Side-chain changes in a minibinder against a bacterial ABM domain-containing protein

Target sequence: MFISLSSFTVANDMGQATKEAFINRPHLVDKAPGFIRMEVFTAHENPNEFWLMSYWENEESFKVWYDSHQYHDSHSGIPKGVKLAPKSVWVKYFNHVGD

Starting binder sequence: SNKYRGRYIVVEITAGDRVIRVYMPRENVSLRRVQEAVRAILEADPDATEDDIEEALAAARYFFDVMFLSDIREVEKDVGGRRVVFRVSDDYNQ

Predicted starting complex, target first:
Amino acid sequence: MFISLSSFTVANDMGQATKEAFINRPHLVDKAPGFIRMEVFTAHENPNEFWLMSYWENEESFKVWYDSHQYHDSHSGIPKGVKLAPKSVWVKYFNHVGD
Amino acid sequence: SNKYRGRYIVVEITAGDRVIRVYMPRENVSLRRVQEAVRAILEADPDATEDDIEEALAAARYFFDVMFLSDIREVEKDVGGRRVVFRVSDDYNQ
């Protein structure tokens, strides 16, 4: 099982709106071959710090999805102008060892 | 050709006073094209550092992640004192 973890911190007062965008997320990636699930967290001590974990059967299934996207229309009502804290964006990949 | 829907999306990149629009087919959206565009803007700025360029490339990567994983369609980041904005919308050409 291959895991993609990314993080970012919202710098303006858009933390709740960002949370709602992920709650109401389109299930587009859920249809990708090899996708298992996605989880979104905020840090307990910082509600503006978001962590996104996506779980894939293998690295190849993630790469196929990530290298070839099909854009879908989104709903109206999406919050405008989410701002990120400087240098807050990073990504790391993991292999699942056990539970 | 299908005329009831735009067949392209537009990623609009603002960096300081410059704006670039990247038109991509809806079925083949490319992070590389967006990263090449924001790099070109910053390489034209004599005050931009390589760290600024790398930060903008990371922001473009993040924008792609949230564009496909959520309903977020606009991301803004301060890069070396510049306002950098990524925005996606449909291109409804006549």
């Amino acid at each position: 099982m291959f895991i993609s973890l990314s993080s970012f911190t919202v710098a303006n007062d858009m933390g709740q709106a960002t949370k709602e965008a992920f709650i109401n997320r389109p299930h587009l990636v859920d249809k990708a071959p090899g996708f298992i699930r996605m989880e979104v967290f905020t840090a307990h001590e910082n509600p503006n710090e978001f962590w996104l974990m996506s779980y894939w059967e293998n690295e190849e299934s993630f790469k196929v999805w990530y290298d070839s996207h099909q854009y879908h229309d989104s709903h109206s009502g999406i919050p405008k102008g989410v701002k990120l804290a400087p240098k807050s964006v990073w990504v790391k990949y993991f292999n699942h060892v056990g539970d | 050709s299908n005329k009831y829907r735009g067949r392209y999306i537009v990623v609009e990149i603002t960096a300081g006073d410059r704006v670039i629009r990247v038109y991509m087919p809806r079925e083949n959206v490319s992070l590389r094209r967006v990263q090449e565009a924001v790099r070109a803007i910053l390489e034209a700025d004599p005050d931009a550092t390589e760290d600024d360029i790398e930060e903008a490339l990371a922001a473009a990567r993040y924008f792609f992640d949230v564009m496909f994983l959520s309903d977020i369609r606009e991301v803004e980041k301060d890069v070396g004192g510049r306002r950098v904005v990524f925005r996606v919308s449909d291109d409804y050409n006549q």

The site combined target strands (F8, V82, L84, V91), helices (A21, F22, Y66) and a loop carrying H69 and Y71. The 94-residue binder laid its second helix across this surface and paired its third strand with the backbone of target V82 and L84. All structures and binding outcomes here were computed, and none came from an assay. Each mutant was compared with the parent sequence, meaning the best design up to that point.

1. V66L changed a valine in the binder's second helix that only grazed target F8 and F22. The mutant ranked higher and became the parent sequence. Leucine rested against both aromatic rings, suggesting that its extra carbon let it fill a hydrophobic space beyond valine's reach.

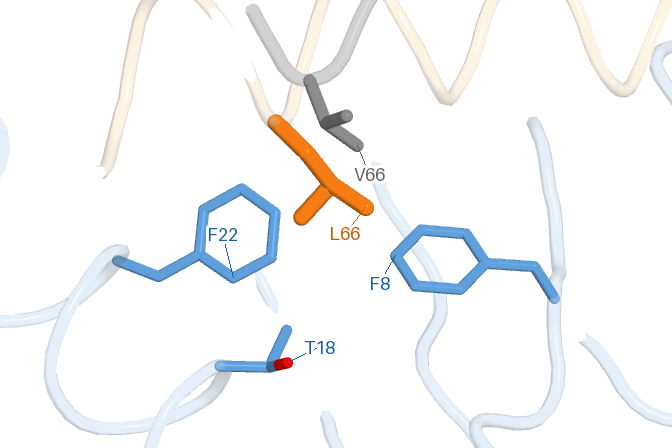
Binder change V66L, with the old side chain in gray, the new one in orange, and target F8, T18 and F22 in blue. Each close-up shows one of several predicted models, with close polar atoms joined by dashes; the discussion ignores those that don't recur across predictions.

2. L31Y and I72Q were made together. Binder L31, in the first helix, lay against target Y66 and shared a backbone hydrogen bond with it, while loop residue I72 touched target K80 and V82. Predicted affinity decreased sharply, and the parent sequence stayed. The binder could not be placed reliably, so no new contacts could be read. Crowding by tyrosine or a polar amide beside target V82 might have been responsible.

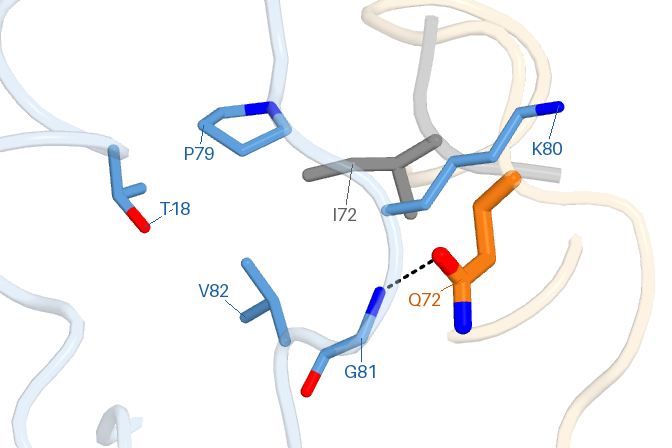
Binder change I72Q with target P79, K80, G81 and V82.

3. A59W and S70W put two tryptophans into the second helix. Binder A59 had no lasting target contact, and S70 touched target A21. This mutant was far less likely to bind, by the model, and was dropped. Its position on the target was uncertain. One or both large rings probably did not fit where small residues had been.

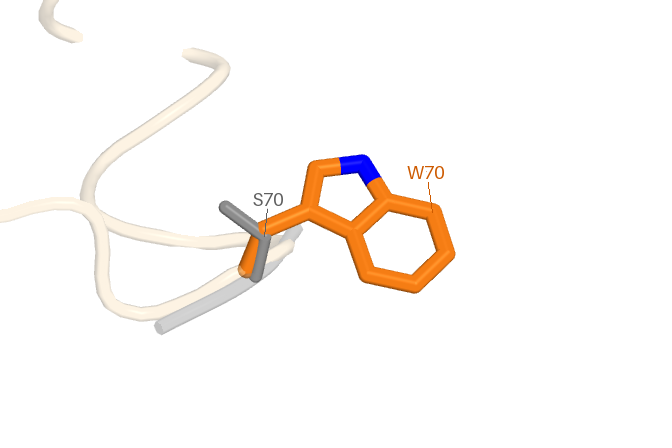
Binder change S70W, with the old binder overlaid on the new pose and no target residue near enough to draw.

4. S70L and D71G altered the end of the second helix and the following loop. Binder S70 met target A21, while D71 touched target S74 and H75 and hydrogen-bonded to the backbone of H75 and S76. Predicted affinity increased, and both changes were kept. L70 reached target F22 as well as A21, whereas G71 only brushed target S74. Added hydrophobic burial may have outweighed the lost hydrogen bonds, although glycine's backbone freedom could also have helped.

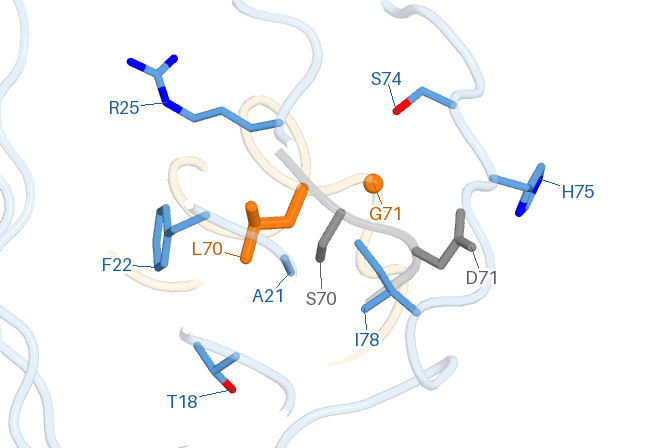
Binder changes S70L and D71G with target A21, F22, S74 and H75.

5. E74Q and K77I both lay in the third strand, where E74 paired with the backbone of target K80 and V82, and K77 leaned on target L84. The mutant was expected to be a stronger binder and became the parent sequence. Q74 kept the bond to target V82, and I77 covered target L84, A85 and P86. Isoleucine suits both a strand and a nonpolar patch, which offered a likely explanation, but neither change was tested alone.

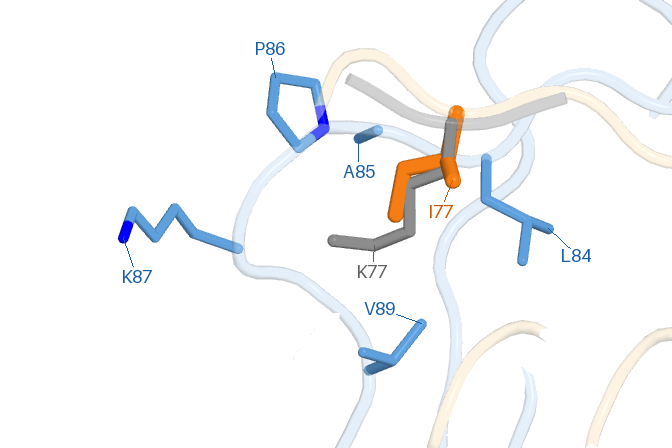
Binder change K77I with target L84, A85, P86 and V89.

6. L31S and L66E replaced two binder leucines, the first against target Y66 and the second against target F8 and F22. The pair ranked lower and was set aside. S31 hardly reached target Y66 and lost the backbone bond, while E66 left the two rings for target L52. Both changes gave up hydrophobic contact, and a carboxylate in nonpolar surroundings probably added a cost for shedding water.

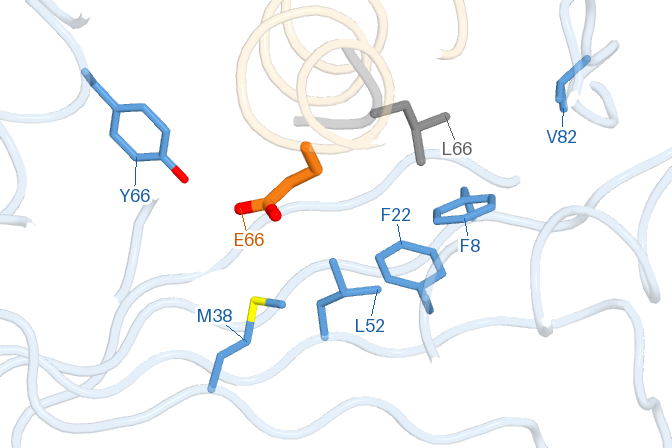
Binder change L66E with target F8, F22, M38 and L52.

7. E55H was combined with I72L. Binder E55, in the second helix, touched target K87 and hydrogen-bonded to its backbone, and I72 met target I78 and V82. Predicted affinity decreased greatly, so neither change was kept. Yet both new residues preserved those contacts, with H55 adding target P86 and L72 adding target P79. Some contacts elsewhere disappeared, including the backbone bond from binder L31 to target Y66, but these did not clearly explain so large a drop.

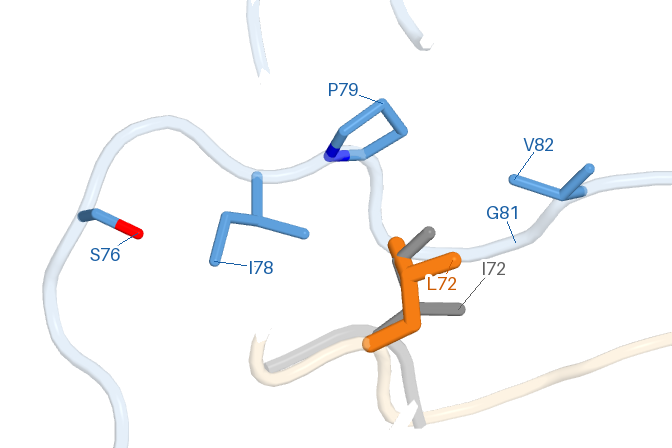
Binder change I72L with target I78, P79 and V82.

8. Y62V shortened a second-helix residue that touched target S6, S7, F8, L84, V89 and V91 and hydrogen-bonded to the backbone of S7 and W90. The mutant ranked far higher and became the parent sequence. Valine retained only the nonpolar partners F8, L84 and V89 on the target. Elsewhere, binder V29 gained a backbone bond to target S68, and binder S30 and R32 bonded to target D67. The smaller side chain may have let the binder settle more comfortably, despite touching fewer residues itself.

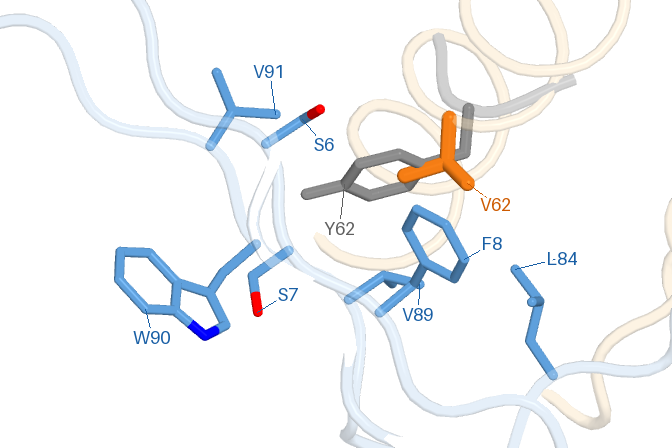
Binder change Y62V with target S6, F8, L84, V89 and V91.

9. R73D reversed the charge of a binder loop residue that hydrogen-bonded to target H75. Predicted affinity was essentially unchanged, and the parent sequence remained. Aspartate found no stable partner on the target, which suggested that the arginine's bond had contributed little.

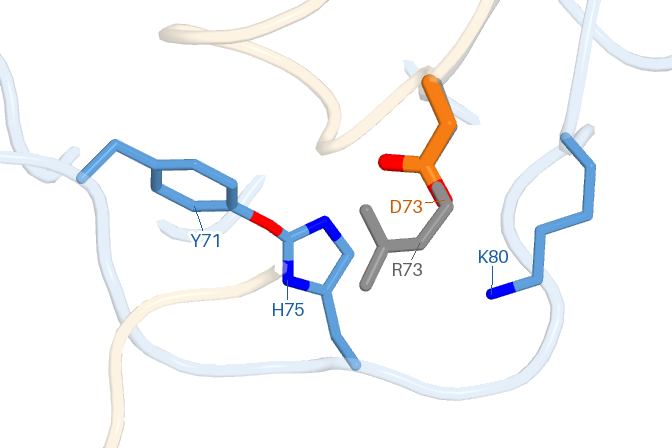
Binder change R73D with target Y71, H75 and K80.

10. V34I came with Q74I. Binder V34, in the first helix, made no persistent target contact, and Q74 paired with the backbone of target V82. The mutant ranked about level with the parent sequence and was not adopted. I34 stayed out of the interface, and I74 kept the strand pairing, presumably because a backbone bond asks little of the side chain.

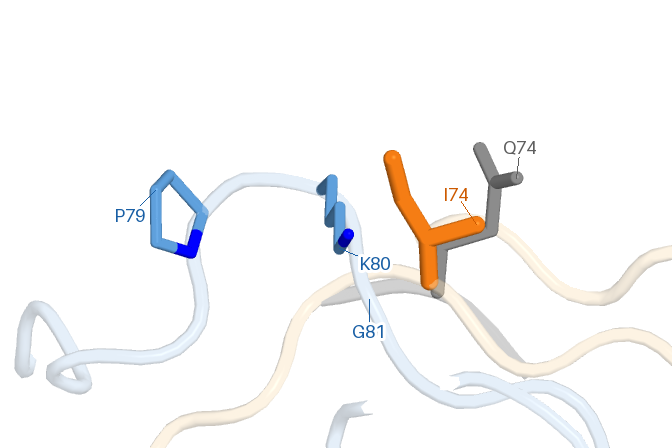
Binder change Q74I with target P79, K80 and G81.

11. L70I was paired with E76L. Binder L70 sat against target A21 and F22, while E76 touched target K83 and paired with the backbone of V82 and L84. By the model, binding was about as likely as before, so the parent sequence stood. Both replacements kept the same contacts. Position 70 apparently accepted either aliphatic isomer, and position 76 seemed to work mainly through its backbone.

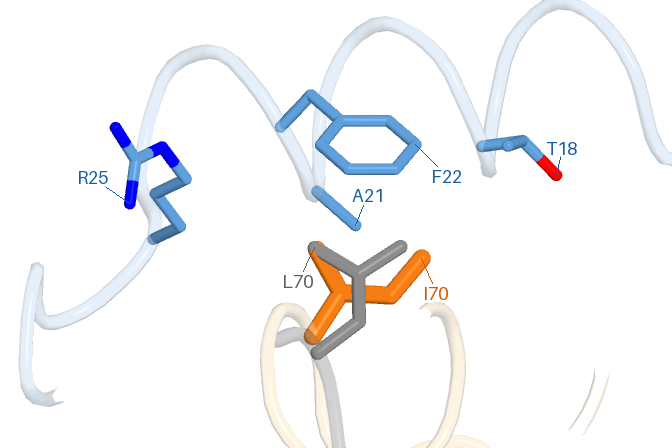
Binder change L70I with target T18, A21, F22 and R25.

12. F68Q exchanged a second-helix ring that rested on target H69 and Y71. Predicted affinity held roughly steady, and the change was not retained. Glutamine touched both residues and added a hydrogen bond to target H69. This partly polar loop seemed to accept an amide as readily as an aromatic ring.

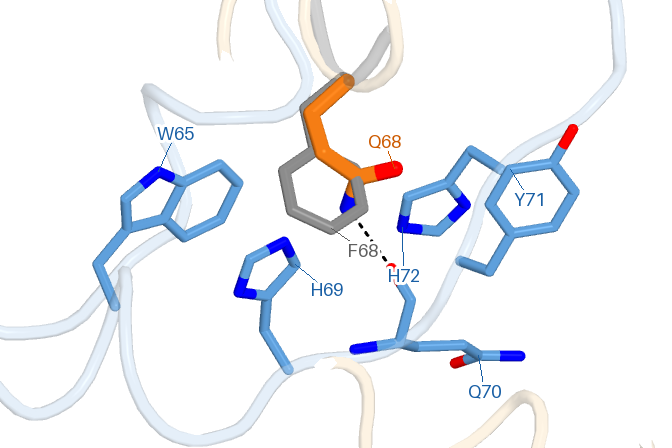
Binder change F68Q with target W65, H69 and Y71.

13. D65L replaced a second-helix aspartate that hydrogen-bonded to target S6 and Y66 and touched target L52. The result was expected to be a weaker binder and was discarded. Leucine lay against target L52, W65 and Y66 but could form neither side-chain hydrogen bond. The added nonpolar contact probably did not compensate for depriving two target hydroxyls of their partner.

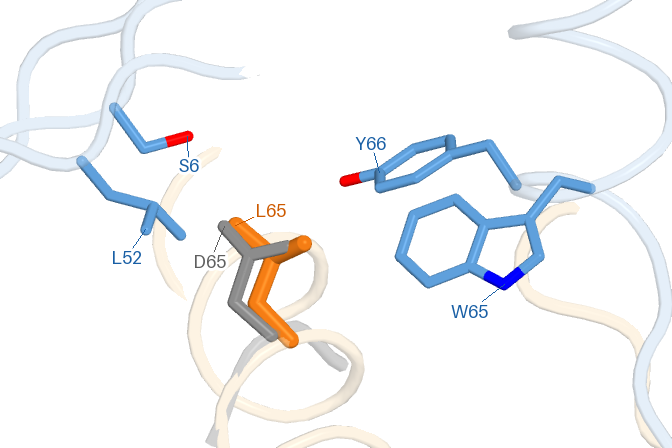
Binder change D65L with target S6, L52, W65 and Y66.

14. R32M and V75M introduced two methionines. Binder R32, in the first helix, bonded through its backbone to target D67, and V75, in the third strand, touched target L84. The ranking hardly moved, and the parent sequence was kept. M32 preserved its bond and leaned on target D67, while M75 added target V82. These gains may have been offset as binder V62 lost contact with target L84, and binder I72 with target V82.

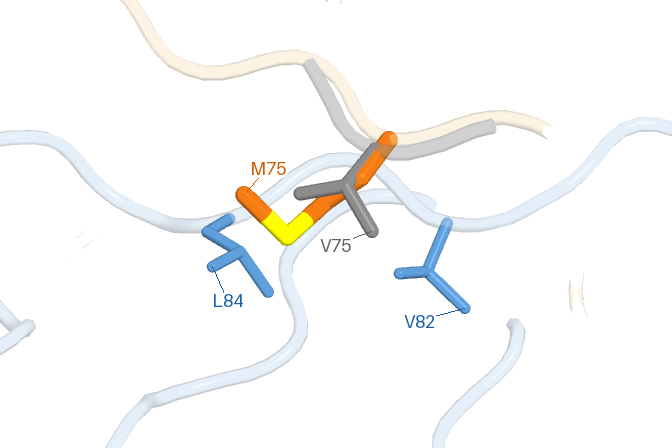
Binder change V75M with target V82 and L84.

15. D65F was made with V88E. Binder D65 bonded to target S6 and Y66, and V88, in the fourth strand, touched target Y71. Predicted affinity decreased, and both changes were dropped. F65 met target L52, F62 and Y66 without the hydrogen bonds, and E88 had no consistent contact. Backbone pairing with the target loop around H69 was also disrupted. The result fitted a preference for aspartate at binder position 65, although V88E could have shared the blame.

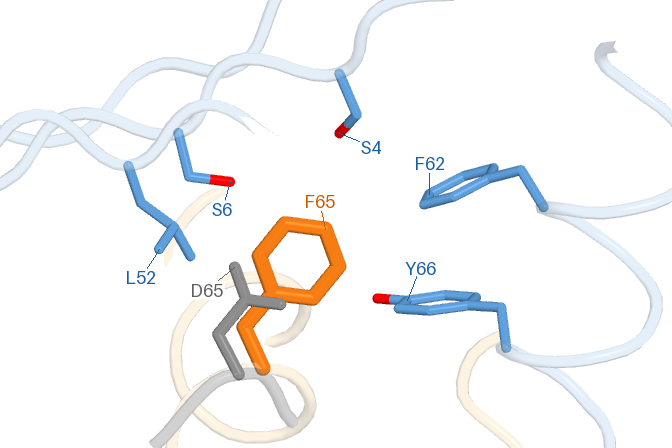
Binder change D65F with target S6, L52, F62 and Y66.

16. R61H changed a second-helix arginine that hydrogen-bonded to target S4 and Y66 and lay along S6, F62, Y66 and V91. The mutant ranked about the same, leaving the parent sequence in place. Histidine lost the hydrogen bonds but nestled among target F62, Y66, V91 and Y93, where contact between rings may have made up the difference.

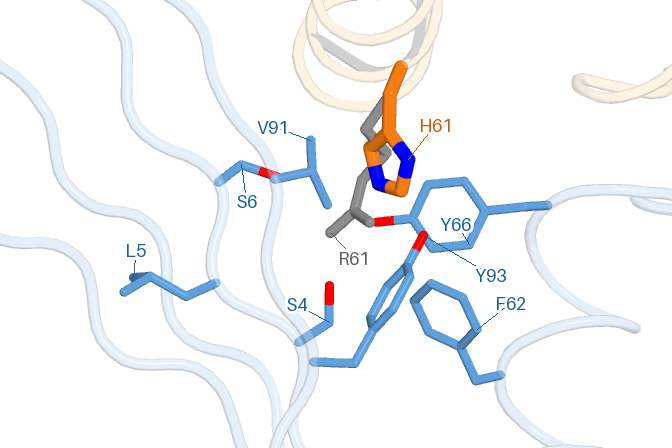
Binder change R61H with target S4, F62, Y66, V91 and Y93.

The best design overall was mutant 8, which carried Y62V, V66L, S70L, D71G, E74Q and K77I. It ranked far higher than the start, and its interface was predicted with confidence.

Final binder sequence: SNKYRGRYIVVEITAGDRVIRVYMPRENVSLRRVQEAVRAILEADPDATEDDIEEALAAARVFFDLMFLLGIRQVEIDVGGRRVVFRVSDDYNQ

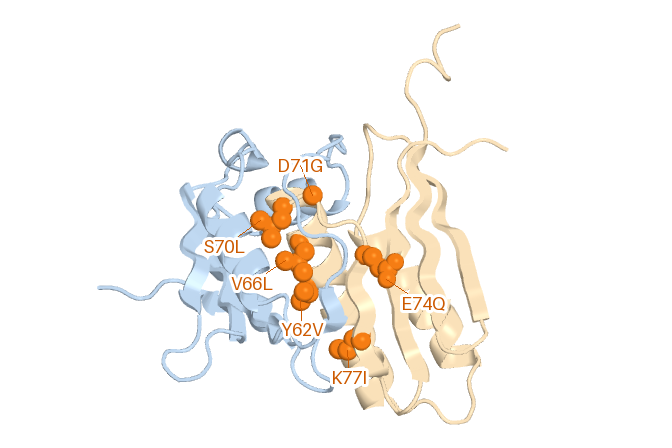
The final complex, with the target in pale blue, the binder in pale orange, and side chains that differ from the start as orange spheres.

The predictions favored a second helix with aliphatic side chains sized to the target's hydrophobic surface: valine rather than tyrosine at binder position 62, facing target F8, L84 and V89, and leucine at 66, facing target F8 and F22. Between them, they favored aspartate at 65 as a partner for target S6 and Y66. Paired changes gave less direct support for leucine or isoleucine at binder position 70, with glycine at 71, and for isoleucine at 77. Backbone bonds held the flanks, through binder positions 74 and 76 on one side and 26 and 29 to 32 on the other. Binder positions 32, 34, 61, 68 and 73 to 76 tolerated the replacements tried.

The predictions disfavored a hydrophobic residue at binder position 65. They also disfavored the paired changes that replaced binder L31 or I72, put glutamate at 66 or 88, or placed tryptophans at 59 and 70, although the cost of each single change in those pairs remained unresolved.